# Mutating a nanobody against a Devosiaceae transcriptional regulator

The target was a transcriptional regulator from Devosiaceae, possibly a single domain of the protein. The binder, a 123-residue nanobody, faced a site made of strands, loops and nearby helices.

Target sequence: MTPDFTPPELDQLLHQPTRTRIVAYLAARQEASFSELKRVLQLSDGNLKSHLQKLENAAYLQSHQLGGDGRPQSIYRLSKKGHAALVDYVKQLQVLMPTADLASEQHLSRPLAPKPTN

Starting nanobody: QVQLQESGGGLVQAGGSLRLSCAASGQTSGIDSMGWFRQAPGKEREFVALIILGIGRTYYADSVQGRFTISRDNAETTVYLQMNSLKPEDTAVYYCAAILPEDWGSGSEFSYWGQGTQVTVSS

Predicted complex (target, then binder):
């Protein structure tokens, strides 16, 4: 079979829970403001700003400043590079999973139904 | 090239309403976003509202949240600013602006600006 499997090297920027959540949210929503990301991810200003800066420095996302008083609003979008990096990251994680179970277990690829409350 | 033309400004009493319009003409296909800024005498121009034309998502300055609503027509070439519960502090020249996709991520630059329309709110 594959006795010489070498585990793939994972993207260091995306292999961090907060940055993965930021990038996944932007991929799904197309864009979000700083305030929206902070609220949805429940982060402090400094923590969110640090992660966004790392992603922006790597050109995984872009921002546009809307201006304002002394706290400009910024809107963030996933760049083409960032989107490709997310796709590659997910593929690398999939390489770590047993492939036989994935092919036979289609319900694992479906969204989970909400838990009934009644 | 894109031209932006504002209309609908005027004089209104505090508590009243006005609806501004901004019509885009020229090479309008591909405009990413359109929005409104305002400038009071002696002050810097400040952000008011933005709409992402493709998906319709909106953003507002804190000072107008809940009172102003930005919207678009079906052709996505005209945007509107419904201004309710107007205050004397809302008195300014209101400018329409647009962002092209290639200008996204260029800091705070907008690709095109209108000439402005005066809004005056009397107490």
């Amino acid at each position: 079979m594959t006795p010489d499997f070498t585990p793939p090297e994972l993207d260091q920027l995306l292999h961090q829970p907060t940055r993965t959540r930021i990038v996944a949210y932007l991929a799904a929503r197309q864009e979000a403001s700083f305030s929206e990301l902070k609220r949805v991810l429940q982060l402090s200003d400094g923590n969110l700003k640090s992660h966004l800066q790392k992603l922006e420095n790597a050109a995984y996302l872009q921002s546009h400043q809307l201006g304002g008083d002394g706290r400009p609003q910024s809107i963030y979008r996933l760049s083409k590079k960032g989107h490709a990096a997310l796709v590659d990251y997910v593929k690398q994680l999939q390489v770590l999973m047993p492939t036989a179970d994935l092919a036979s277990e289609q319900h694992l690829s479906r969204p989970l139904a909400p838990k009934p409350t009644n | 090239q894109v031209q932006l033309q504002e209309s609908g400004g005027g004089l209104v009493q505090a508590g009243g309403s006005l609806r501004l319009s901004c019509a885009a003409s020229g090479q309008t296909s591909g405009i990413d976003s359109m929005g409104w800024f305002r400038q009071a005498p002696g002050k810097e121009r400040e952000f008011v509202a933005l709409i992402i034309l493709g998906i319709g998502r909106t953003y507002y300055a804190d000072s107008v949240q809940g009172r102003f609503t930005i919207s678009r027509d079906n052709a996505e070439t005209t945007v509107y600013l419904q201004m309710n519960s107007l205050k004397p502090e809302d008195t300014a020249v209101y400018y329409c602006a647009a962002i092209l996709p290639e200008d996204w991520g260029s800091g705070s630059e907008f690709s095109y600006w209108g000439q402005g329309t005066q809004v005056t709110v009397s107490s």

Every structure and effect described here came from computational prediction, and none was measured. Numbering runs sequentially along each chain, without an antibody scheme.

At the start, the nanobody's CDR2 lay against the target's Glu31, Ser33 and Ile75, while CDR3 met the strand carrying His64 and Gln65. Each variant was made from, and compared with, the best design so far, called the incumbent.

## 1. I55N and P101E

I55N in CDR2 and P101E in CDR3 gave a predicted gain and became part of the incumbent. Ile55 had only grazed the target's Gln30 and Glu31, whereas Asn55 hydrogen-bonded to Glu31. An amide plausibly suited this polar loop better than a hydrocarbon. Position 101 made no stable contact before or after, though its contribution could not be separated.

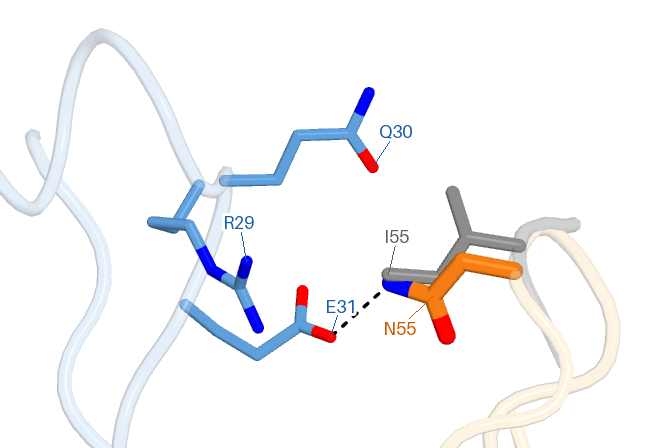
I55N beside target Arg29, Gln30 and Glu31, with the old side chain gray, the new one orange and target residues blue. Dashes in these pictures mark polar contacts in a single prediction; the text goes by what most predictions agree on, which may be fewer bonds.

## 2. S29G and S111P

With S29G in CDR1 and S111P in CDR3, the variant came out behind in the prediction. Neither position held a contact in either form. However, the nanobody's Gly105 and Gly107 lost backbone hydrogen bonds to the target's His64 and Gln65, suggesting an indirect effect on loop shape.

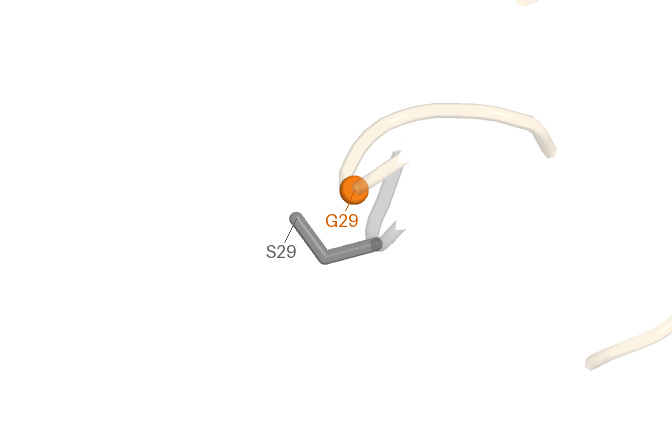
S29G, with no target residue close enough to be drawn.

## 3. I52S and I99L

Combining I52S in CDR2 with I99L in CDR3 produced a predicted gain, and both were kept. Ser52 hydrogen-bonded to the target's Glu31, which isoleucine had merely brushed. Leu99 rested against target His64, as Ile99 had.

Nearby, the nanobody's Tyr59 gained a hydrogen bond to Glu31, and its Arg57 switched salt-bridge partners from Glu31 to target Glu36. The smaller serine may have let this polar network settle.

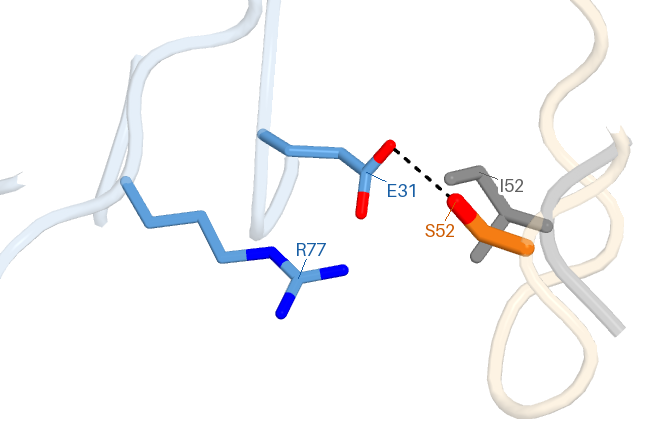
I52S near target Glu31 and Arg77.

## 4. Y59W and G105S

Y59W in CDR2 and G105S in CDR3 brought a large predicted loss. Trp59 still lay against the target's Glu31, Ser33 and Ile75, but lacked tyrosine's hydrogen bond to Glu31. The nanobody's Ser52 and Asn55 lost theirs too. Ser105 gave up glycine's backbone bond to target His64, although neighboring Trp104 acquired one. The bulkier ring may have disrupted CDR2, but either mutation could have been costly.

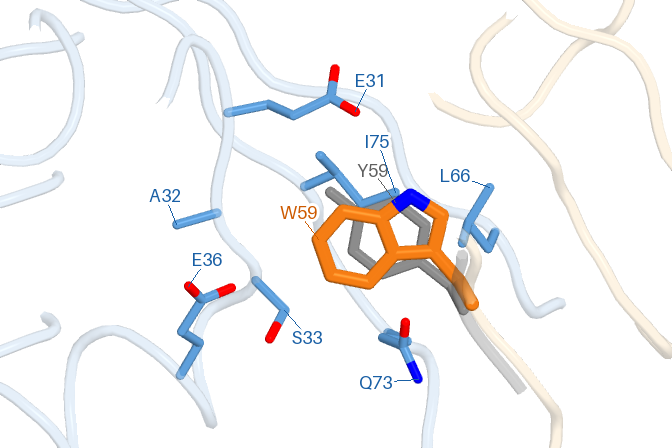
Y59W among target Glu31, Ala32, Ser33, Glu36, Leu66 and Ile75.

## 5. N55Y and R57Y

The CDR2 pair N55Y and R57Y left the prediction essentially level, so the incumbent stayed. Tyr55 leaned on the target's Gln30 in place of hydrogen bonds to Gln30 and Glu31. Tyr57 gave up the Glu36 salt bridge, but lay against target Arg29 and Glu31 and bonded to the Arg29 backbone. Aromatic packing apparently offset the missing polar interactions.

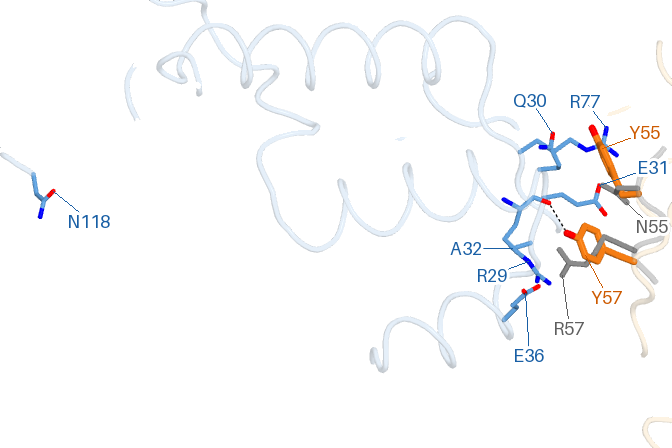
N55Y and R57Y near target Arg29, Gln30, Glu31 and Glu36.

## 6. L99R and S106G

The variant carrying L99R and S106G, both in CDR3, came out far behind in the prediction. Arg99 stayed against the target's His64 and added a hydrogen bond, while Gly106 lost serine's faint contact there. Elsewhere, the nanobody's Gly105 lost its backbone bond to His64, and its Phe110 left target Leu66. A long charged side chain or a more flexible backbone may have unsettled the loop.

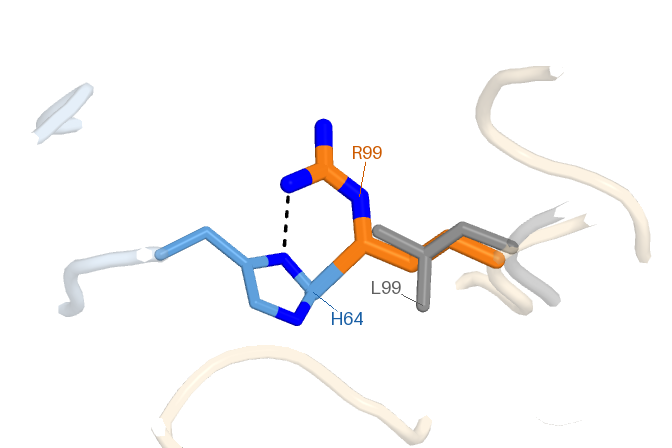
L99R beside target His64.

## 7. S52G and Y59V

A large predicted loss followed S52G and Y59V in CDR2. Both positions lost their hydrogen bonds to the target's Glu31. Tyr59 had also covered target Ser33, Leu66 and Ile75, whereas the short valine scarcely reached Ser33 and Leu66. Removing both hydroxyls and the ring probably left this patch poorly filled.

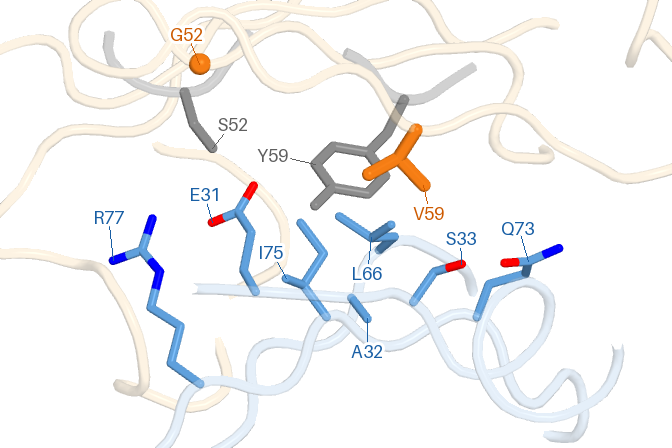
Y59V and S52G near target Glu31, Ser33, Leu66 and Ile75.

## 8. D103S and S108R

D103S and S108R in CDR3 fell behind the incumbent in the prediction. Position 103 remained on the fringe of target His64. Arg108 exchanged serine's contact with target Gln65 for a backbone bond to His64, while the nanobody's Gly107 lost its backbone pairing with Gln65 and its Tyr59 left Leu66. The larger residue may have shifted the loop along the strand.

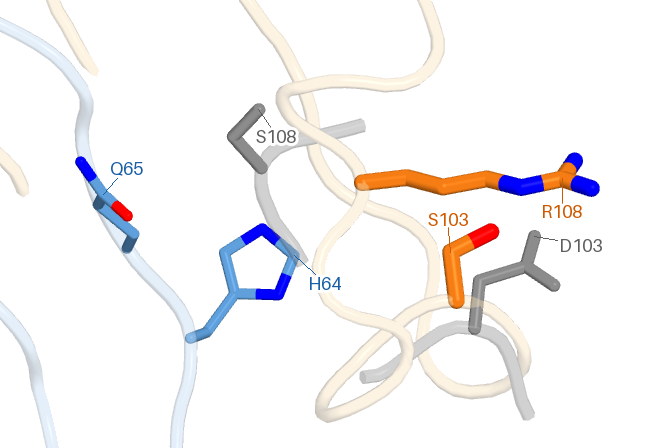
S108R and D103S near target His64 and Gln65.

## 9. S33A and S108T

S33A in CDR1 with S108T in CDR3 gave a predicted loss. Ala33 lost serine's marginal contact with the target's Arg77. Thr108 only skimmed target His64 and no longer rested on Gln65, and the nanobody's Tyr59 again left target Leu66. Position 108 may have favored a small, unbranched residue, though neither replacement was tested alone.

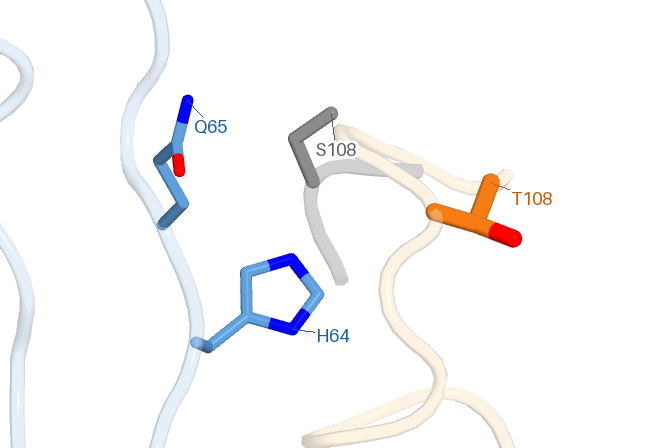
S108T beside target His64 and Gln65.

## 10. R57N and Y59K

Introducing R57N and Y59K into CDR2 put the variant far behind in the prediction. Asn57 bonded to the target's Arg29 backbone, and Lys59 took over the salt bridge to Glu36. Yet lysine reproduced neither tyrosine's hydrogen bond to target Glu31 nor its coverage of Ser33 and Leu66. The nanobody's Asn55 and Gly107 also lost hydrogen bonds. Matching a charge seemed a poor substitute for the ring and its hydroxyl.

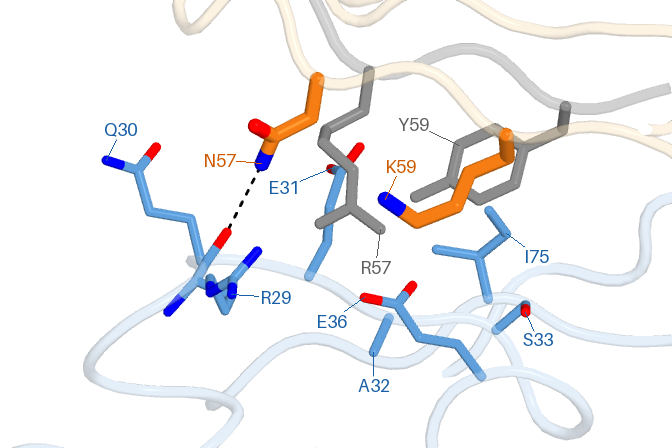
Y59K and R57N near target Arg29, Glu31, Ala32, Glu36 and Ile75.

## 11. S33R and S111P

S33R in CDR1 and S111P in CDR3 came out ahead in the prediction, making this variant the incumbent. Where serine had hardly reached the target, Arg33 formed a salt bridge with Glu31 and both lay against and hydrogen-bonded to His64. Its length and charge let it join the loop and strand parts of the site.

In CDR3, Gly105 paired with the target's Ser63 backbone, Ser106 bonded to Glu56, and Glu101 replaced the nanobody's Asp32 as the partner of target Arg77. Ser52 lost its bond to Glu31. Pro111 made no contact and had also appeared in losing variant 2, so arginine was the likelier cause.

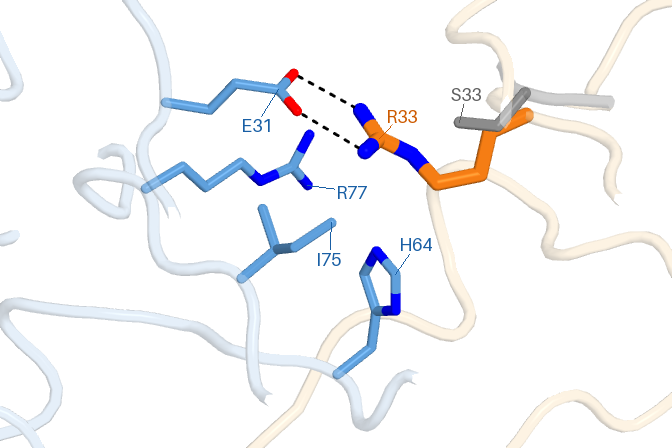
S33R among target Glu31, His64, Ile75 and Arg77.

## 12. R33N and L50V

R33N in CDR1 and L50V in CDR2 caused a large predicted loss. Asn33 preserved the interactions with target His64 but could not form the Glu31 salt bridge, and the nanobody's Asp32 now sat near that like-charged glutamate. Val50 met target Leu66 more closely than leucine had, and Ser52 regained its bond, but these apparently could not make up for the missing positive charge.

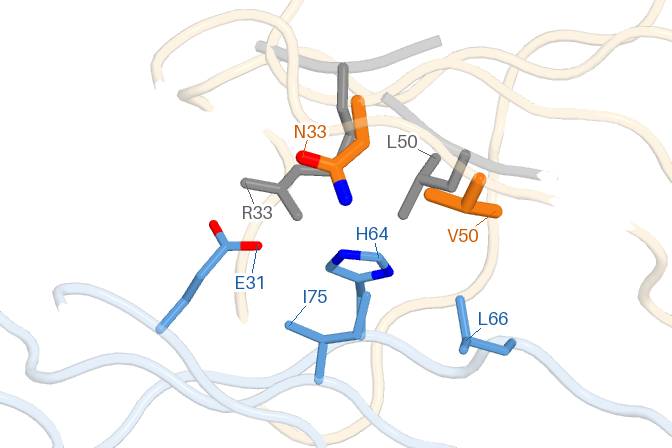
R33N and L50V near target Glu31, His64, Leu66 and Ile75.

## 13. W104L and E109Q

The CDR3 mutations W104L and E109Q came out far behind in the prediction. Trp104 had spread across the target's Gln62, Ser63, His64, Ile75 and Arg77, but leucine retained only Arg77. Position 109 stayed peripheral to target Gln65. The nanobody's Arg33 also ended up near the like-charged Arg77, and CDR2 loosened around target Glu31. Losing the broad indole ring was the likeliest explanation.

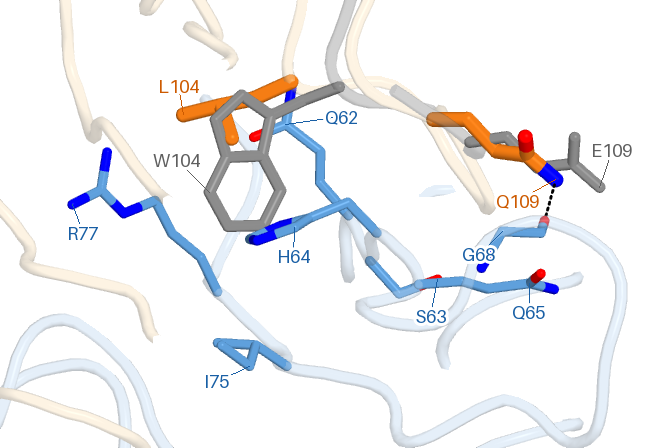
W104L and E109Q near target Gln62, Ser63, His64, Gln65, Ile75 and Arg77.

## 14. R33N and L50F

Pairing R33N in CDR1 with L50F in CDR2 yielded a large predicted loss. This time Asn33 engaged neither Glu31 nor His64 on the target. Phe50 sat against target Leu66, but the nanobody's Asn55, Glu101 and Ser106 lost their bonds to Glu31, Arg77 and Glu56, respectively. Similar losses with a smaller and a larger residue at position 50 pointed toward the missing arginine, without proving it.

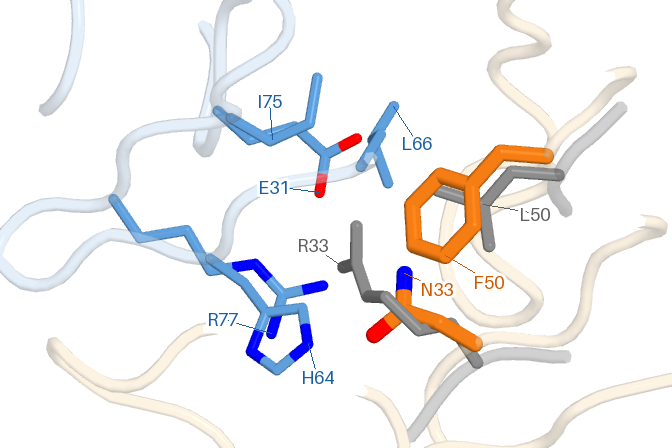
R33N and L50F near target Glu31, His64, Leu66, Ile75 and Arg77.

## 15. Y59F and G107L

For Y59F in CDR2 with G107L in CDR3, the predicted loss was large. Phe59 kept the ring contacts but, lacking a hydroxyl, could not hydrogen-bond to target Glu31. Leu107 lost glycine's backbone bonds to target Ser63 and Gln65. Its neighbors let go as well, Ser106 from Glu56 and Ser108 from Ser63 and His64. Leucine probably did not fit this close backbone approach, although the lost hydroxyl may also have mattered.

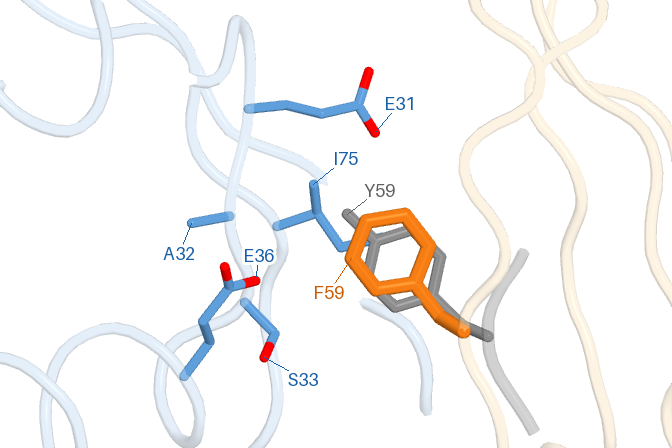
Y59F near target Glu31, Ala32, Ser33, Glu36 and Ile75.

## What the predictions favored

The best design was variant 11, carrying S33R, I52S, I55N, I99L, P101E and S111P. It came out far ahead of the start, with a confidently predicted interface.

Final nanobody: QVQLQESGGGLVQAGGSLRLSCAASGQTSGIDRMGWFRQAPGKEREFVALISLGNGRTYYADSVQGRFTISRDNAETTVYLQMNSLKPEDTAVYYCAALLEEDWGSGSEFPYWGQGTQVTVSS

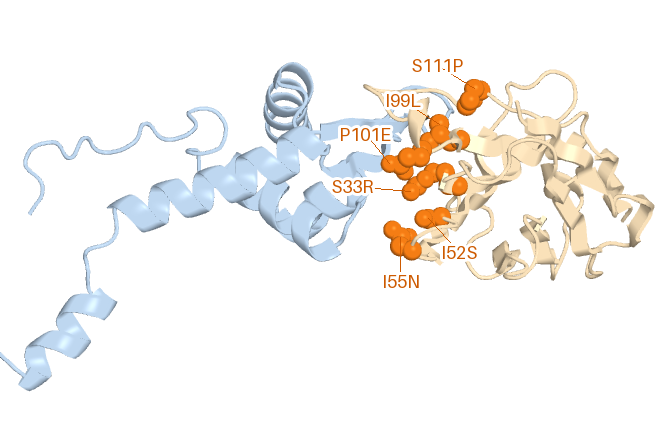
The final complex, with the target pale blue, the nanobody pale orange and side chains that differ from the start as orange spheres.

Because mutations came in pairs, individual preferences remained inferences. Around the target's Glu31, the predictions favored hydrogen-bond donors and positive charge: nanobody Arg33 reaching both Glu31 and His64, and Tyr59 offering a hydroxyl while its ring covered Ile75. Asn55 and Arg57 served the same region, but tyrosines there did about as well.

Along the target strand from Gln62 to Gln65, they favored a broad aromatic at nanobody position 104 and small residues at 105 to 108, whose backbone could pair with Ser63 and Gln65. The nanobody's Leu99 and Phe110 rested on target His64, its framework Phe37 and Phe47 covered Leu66, and its Glu101 complemented Arg77.

The changes to avoid, according to the predictions, were removing the charge at nanobody position 33, replacing Tyr59, shrinking Trp104, placing arginine at 99, and adding bulk at 105, 107 or 108.